The target is an anti-sigma-factor antagonist from Magnetococcus, possibly a single domain of it: MFELHVEGSSARLQLTGDLTIQQAAELKESCVQAVQSGDSLVLNLSGVTRIDLAGLQILCAMHRALVDEGKSLTLQGEIPKPFKETVHIAGFQGCLSADQTRLWK

The starting binder is a nanobody, numbered sequentially along its chain: QVQLQESGGGLVAAGGSLRLSCAASGNIDNFIIMGWYRQAPGKERELVASIFINGRTKYADSVKGRFTISRDNAKNTVYLAMASLKPEDTAVYYCAAIPMGFLIPKGDEPSDYDYWGQGTQVTVSS

Predicted complex (target, then binder):
């Protein structure tokens, strides 16, 4: 379940459940709407149970869109261990660092 | 690993100009935000200006119209052109940077920045 809440220039996107190839269309649509909904985005990943390379690529594309528009991106809540492991293995180019501590700042 | 080196500070008369430079060294990706902070004696470190990788800029109200921040992303270098300097601009100026990562902080707080230079003194005489 992907929920977007917009208040003024701030958006909050809550992602729950699986972020895999099977959810890619819904996830992409939610991310596009989040990028377009304000100057800042708060992302909550604490309810994510699984993520694959397709899910990570969609989140990286959202990150790149926010960078291109000069918008902020912060995290709310804890980051699930499977998410951290998949990010490390995938090695996102251009939107992530090899230092995983930076990802969760 | 990553180091920031400021240059261009010094003593200048009121109404004068200076140009600060800050070059990053080390094996680095681009920085999402680079900026300048300053700290006068007895005061907290304050944002002077910041510049996002896409060129978007922010300025402290006290320097708007007098200072210009710019960056050269190919060189990982940020500049601060300072004009119409006032004695109140006297401070140690620090270069700061936020590396690329998934988060995109606003860059408004010193705690947002991972990398800091050693600082360069700017002294404006009356």

The site consists of a target helix bearing His63, Leu66, Val67 and Asp68, a loop at Gly70, and a strand from Ser72 to Leu75. In the binder's CDR3, Phe102 lies against target His63 and nearby leucines, while Ile104 sits between helix and strand. CDR2 meets the helix end and loop, and Ile32 of CDR1 rests on target Val67.

All structures and outcomes here are computed, and none has been measured. Each step makes one or more swaps in the incumbent, the best binder so far.

Step 1 is Lys106Ser, at a CDR3 lysine that grazes target Ser40 and Ser72. The variant comes out behind in the prediction. Serine makes no lasting contact, though so small a loss hardly explains the result.

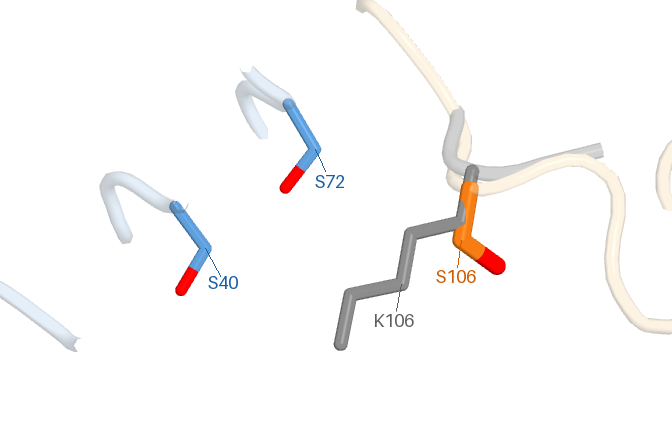
Lys106Ser near target Ser40 and Ser72, with the old side chain gray, the new one orange and target residues blue. The close-ups each come from a single predicted structure, whose polar contacts are dashed; the discussion ignores those that don't recur across predictions.

Step 2 tries Ile104Tyr. The isoleucine nestles against target His63, Leu66, Val67, Ser72 and Leu73, and its backbone hydrogen-bonds to that of Leu73. Predicted binding is far weaker. The variant cannot be placed reliably, perhaps because the ring is too bulky for the groove between helix and strand.

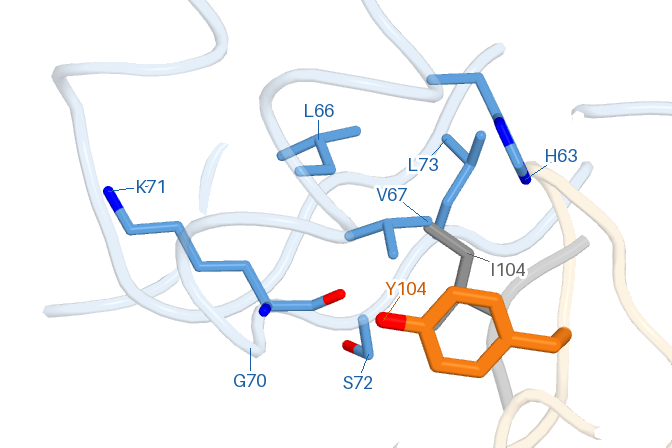
Ile104Tyr overlaid on the incumbent's pose, among target His63, Leu66, Val67 and Leu73.

Step 3 combines Ile98Val, Gly101Thr, Leu103Tyr and Tyr113Phe in CDR3. Ile98 and Tyr113 brush target Arg102 and Lys105 respectively, the Gly101 backbone hydrogen-bonds to target His63, and binder Leu103 lies on target Thr74, Leu75, Leu103 and Lys105. The set is expected to hurt greatly, and no dependable complex emerges. Added bulk at 101 or 103 may crowd the loop, but neither swap is isolated.

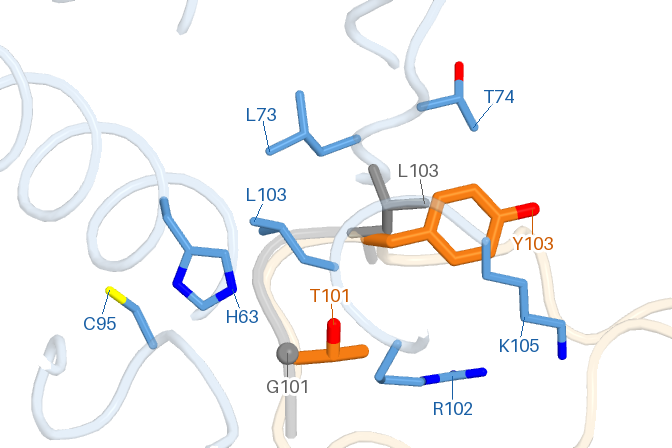
Leu103Tyr and Gly101Thr overlaid on the incumbent's pose, near target His63, Thr74 and Lys105.

Step 4, Met100Gly, removes a CDR3 side chain that skims target His63, Leu96, Ser97 and Arg102. The swap is computed to be favorable, and this variant becomes the incumbent. Glycine only grazes target Arg102, so the gain may come from how the loop settles.

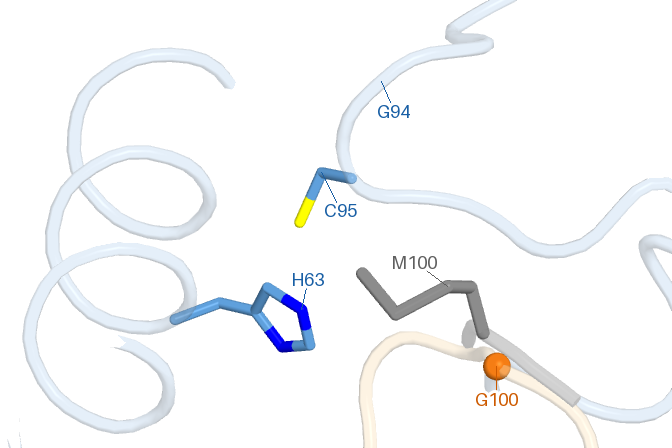
Met100Gly beside target His63, Gly94 and Cys95.

Step 5 makes Asp29Trp, Asn54Trp, Gly100Tyr and Gly101Thr. Asp29 in CDR1 has no stable partner, Asn54 in CDR2 hydrogen-bonds to the target backbone at Val67 and Asp68, and the glycines make light contacts that include target Arg102 and His63. The result is far inferior by the score, with no trustworthy placement. Lost hydrogen bonds or a stiffer, bulkier CDR3 could be responsible.

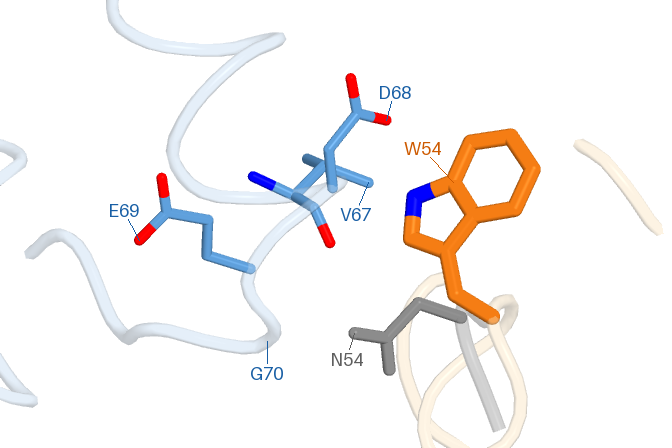
Asn54Trp overlaid on the incumbent's pose, near target Val67, Asp68, Glu69 and Gly70.

Step 6 brings Asp29Gly, Phe52Tyr, Asn54Ser and Ile104Trp. Asp29 is free of the target, Phe52 in CDR2 leans on target Val67 and Gly70, Asn54 bonds to the helix end, and Ile104 fills the groove. This variant falls far behind in the prediction, and its position is uncertain. An oversized tryptophan would echo step 2, although the other swaps may contribute.

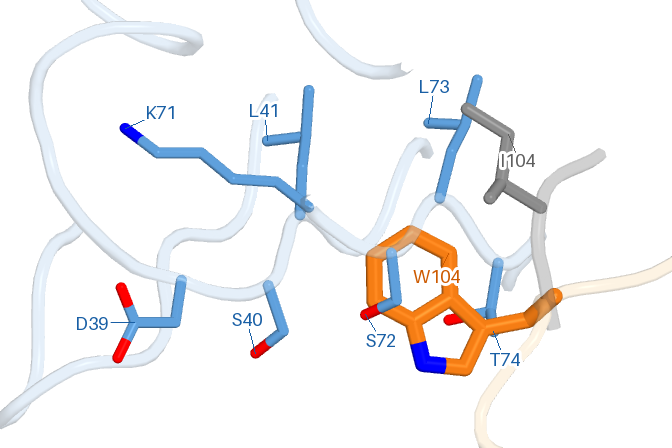
Ile104Trp overlaid on the incumbent's pose, near target Ser40, Lys71, Ser72 and Leu73.

Step 7 is Phe52Glu alone, replacing the ring that lies on target Val67 and Gly70. Predicted binding is much weaker, and no convincing arrangement is found. A carboxylate probably suits this spot poorly, since the end of a helix exposes backbone carbonyls and target Asp68 and Glu69 are acidic.

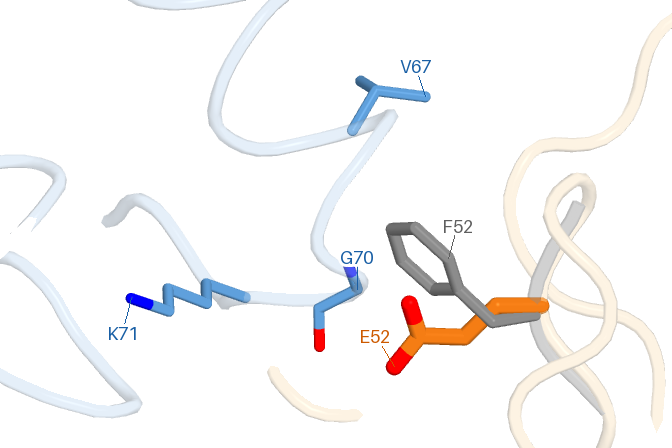
Phe52Glu overlaid on the incumbent's pose, near target Val67, Gly70 and Lys71.

Step 8 pairs Leu103Gln with Asp114Tyr in CDR3. The leucine rests on target Thr74 and Leu75, while Asp114 has no persistent contact in this incumbent. The prediction is essentially unchanged, so the incumbent stays. Gln103 lies against target Leu75 and hydrogen-bonds to its backbone, binder Phe102 also reaches Leu75, and Tyr114 finds no partner. The new bond may simply offset lost nonpolar contact.

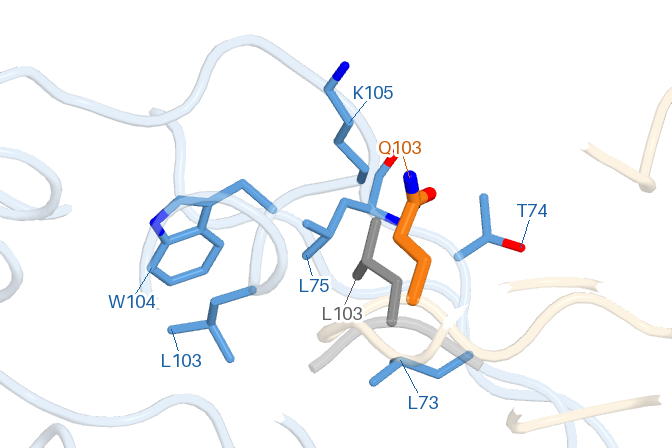
Leu103Gln beside target Thr74, Leu75 and Lys105.

Step 9, Pro99Asp, changes a CDR3 proline that currently has no steady hold on the target. The swap is computed to be unfavorable. Asp99 forms a salt bridge with target Lys105, but binder Asn54 loses its hydrogen bond to target Asp68. Proline may be shaping the loop in a way that matters more than an added charge pair.

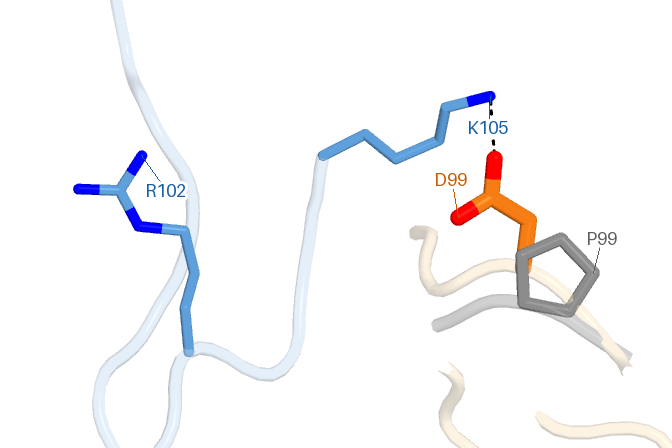
Pro99Asp with target Arg102 and Lys105.

Step 10 applies Leu103Ile and Ile104Gln to the neighbors that cover the target strand and fill the groove. Together they are expected to hurt badly, and the new contacts cannot be read with confidence. Burying a polar amide among target Leu66, Val67 and Leu73 is a plausible cost, though it is not tested alone.

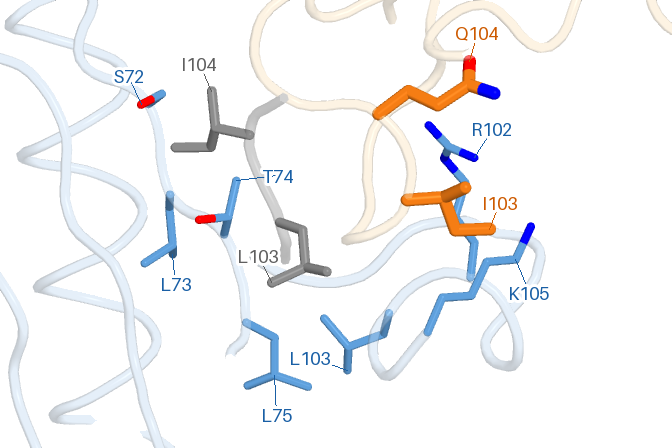
Ile104Gln and Leu103Ile overlaid on the incumbent's pose, along target Ser72 to Leu75.

Step 11 makes Arg56Lys, Ile98Val, Gly100Met and Leu103Gln. Arg56 in CDR2 touches target Gly70 and bonds to its backbone, Ile98 has no regular partner, Gly100 grazes target Arg102, and binder Leu103 covers target Thr74 and Leu75. The combination comes out ahead in the prediction, and all four swaps are carried forward.

Lys56 keeps the bond to Gly70, while Val98 and Met100 touch the target only lightly. Gln103 hydrogen-bonds to the target backbone at Leu75 and Lys105. Binder Gly101 regains its bond to target His63, and Phe102 trades target Trp104 for Leu75. The added hydrogen bonds may explain the gain, but no single swap can claim it. Methionine's return suggests that the benefit of glycine at 100 either depends on context or is outweighed here.

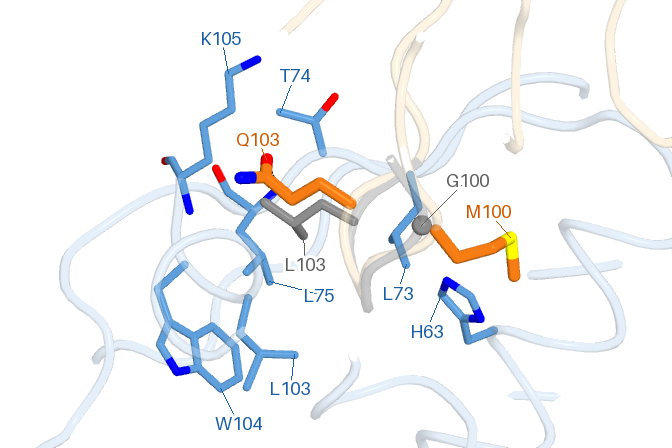
Leu103Gln and Gly100Met with target His63, Leu75 and Lys105.

Step 12 tests Asp114Tyr by itself, with the aspartate now in a salt bridge to target Arg102. The variant is far inferior by the score and has no reliable placement. Breaking that bridge is the likely cause, which would fit step 8, where there is none to break.

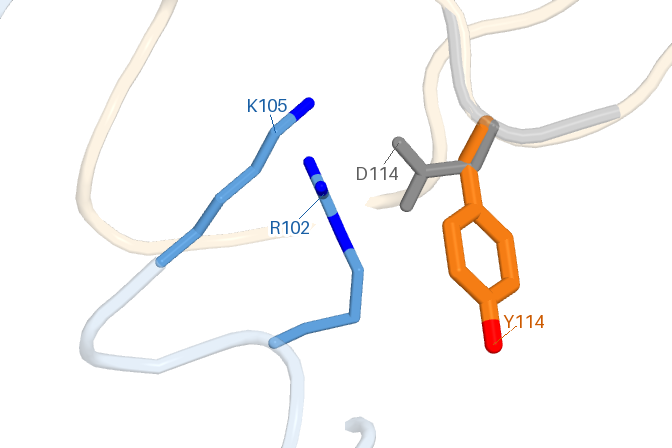
Asp114Tyr overlaid on the incumbent's pose, near target Arg102 and Lys105.

Step 13 gathers Met100Phe, Gly101Asn, Ile104Leu and Asp112Gly in CDR3. Met100 brushes target His63, Gly101 bonds to it, Ile104 occupies the groove, and Asp112 has no steady contact. Predicted binding is far weaker, leaving the geometry unresolved. A side chain at 101 or different branching at 104 could spoil the fit, but the effects cannot be separated.

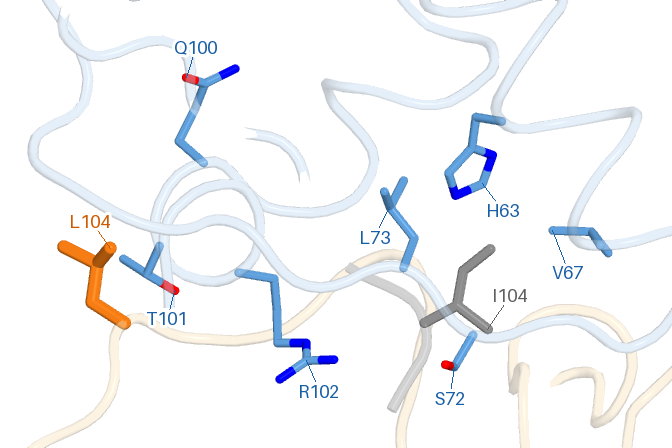
Ile104Leu overlaid on the incumbent's pose, near target His63, Val67, Ser72 and Leu73.

Step 14 is Pro99Thr, at a proline that now rests against target Arg102. The swap is expected to hurt. Threonine holds no contact and the binder docks differently, again suggesting that proline sets the path of the loop.

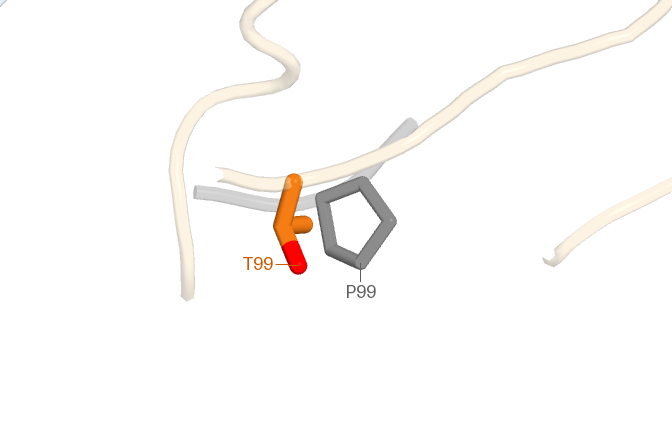
Pro99Thr, with the incumbent overlaid on the variant's pose.

Step 15 joins Pro99Arg with Gln103Leu, replacing the proline on target Arg102 and the glutamine bonded to target Leu75 and Lys105. The pair is computed to be strongly unfavorable. Arg99 lies against target Lys105, and binder Leu103 against target Thr74, Leu75 and Trp104. Lost rigidity, neighboring positive charges and the missing glutamine bonds may all contribute.

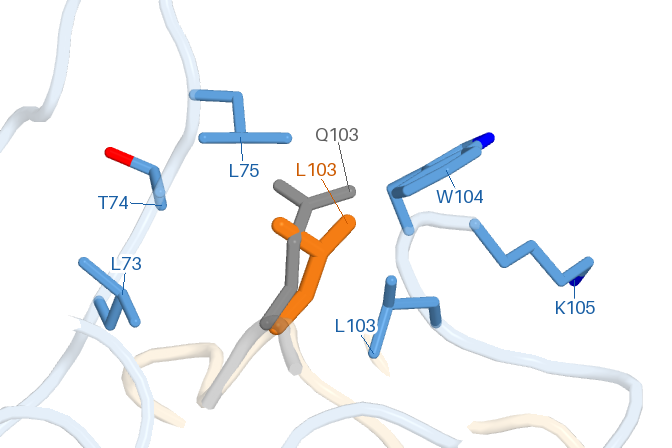
Gln103Leu beside target Thr74, Leu75 and Trp104.

Step 16 couples Phe52Arg with Lys106Ser. The ring sits on target Val67 and Gly70, and the lysine skims target Ser40 and Ser72. This variant is superior by the score and becomes the incumbent. Arg52 touches target Gly70 and hydrogen-bonds to its backbone, while Ser106 grazes target Ser72. Because Lys106Ser alone falls behind in step 1, albeit in another background, arginine is the likelier source of the gain. A positive hydrogen-bond donor should suit the carbonyls that glutamate apparently does not.

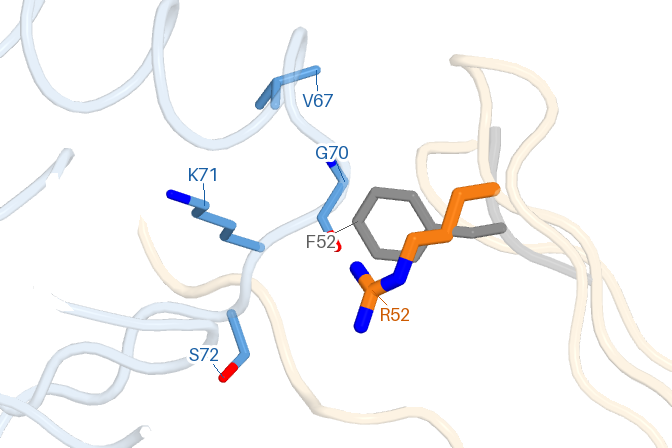
Phe52Arg beside target Val67, Gly70, Lys71 and Ser72.

Step 17, Ile104Val, trims one carbon from the side chain that spans the target's helix and strand. It comes out far behind in the prediction. Valine keeps target Ser72 and Leu73, including the backbone bond, but loses His63, Leu66 and Val67. Binder Gln103 picks up target Thr74, which apparently cannot make up for a side chain too short to reach the helix.

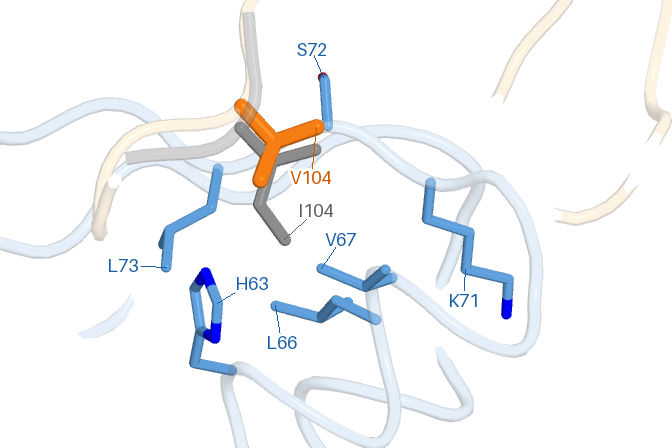
Ile104Val among target His63, Leu66, Val67, Ser72 and Leu73.

The best design is the one from step 16, carrying Phe52Arg, Arg56Lys, Ile98Val, Leu103Gln and Lys106Ser. Its predicted binding is far stronger than that of the starting nanobody, and its interface is modelled with moderate confidence.

Its sequence is: QVQLQESGGGLVAAGGSLRLSCAASGNIDNFIIMGWYRQAPGKERELVASIRINGKTKYADSVKGRFTISRDNAKNTVYLAMASLKPEDTAVYYCAAVPMGFQIPSGDEPSDYDYWGQGTQVTVSS

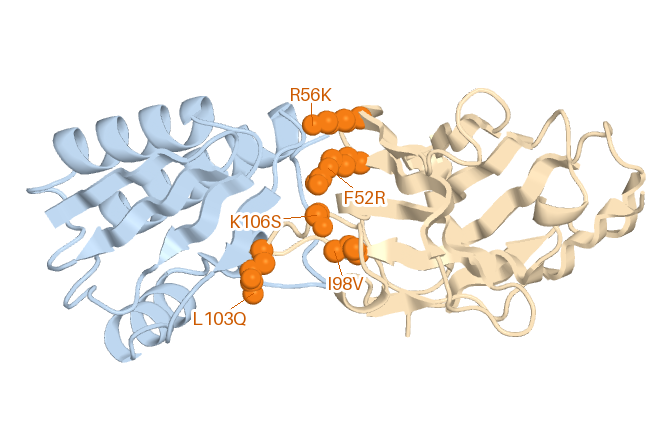
The final complex, with the target pale blue, the binder pale orange and the side chains that differ from the start as orange spheres.

For this target, the predictions favor a nonpolar CDR3 core flanked by hydrogen bonds to the target backbone. Binder position 104 wants isoleucine, which reaches the helix while pairing with the strand. Valine and tyrosine each do much worse, as does every combination that replaces it. Phe102 against the target's leucines and Ile32 on target Val67 also contribute packing, though neither is varied. Glutamine at 103 offers a bond to the backbone of target Leu75, but its advantage appears only in combination.

In CDR2, the predictions favor hydrogen-bond donors: Arg52 and Lys56 toward target Gly70, and Asn54 toward target Asp68. They also support keeping binder Pro99, probably Gly101, and Asp114 wherever it pairs with target Arg102. They argue against negative charge at 52, any of the tested changes of size or polarity at 104, and, less certainly, bulky rings at 100.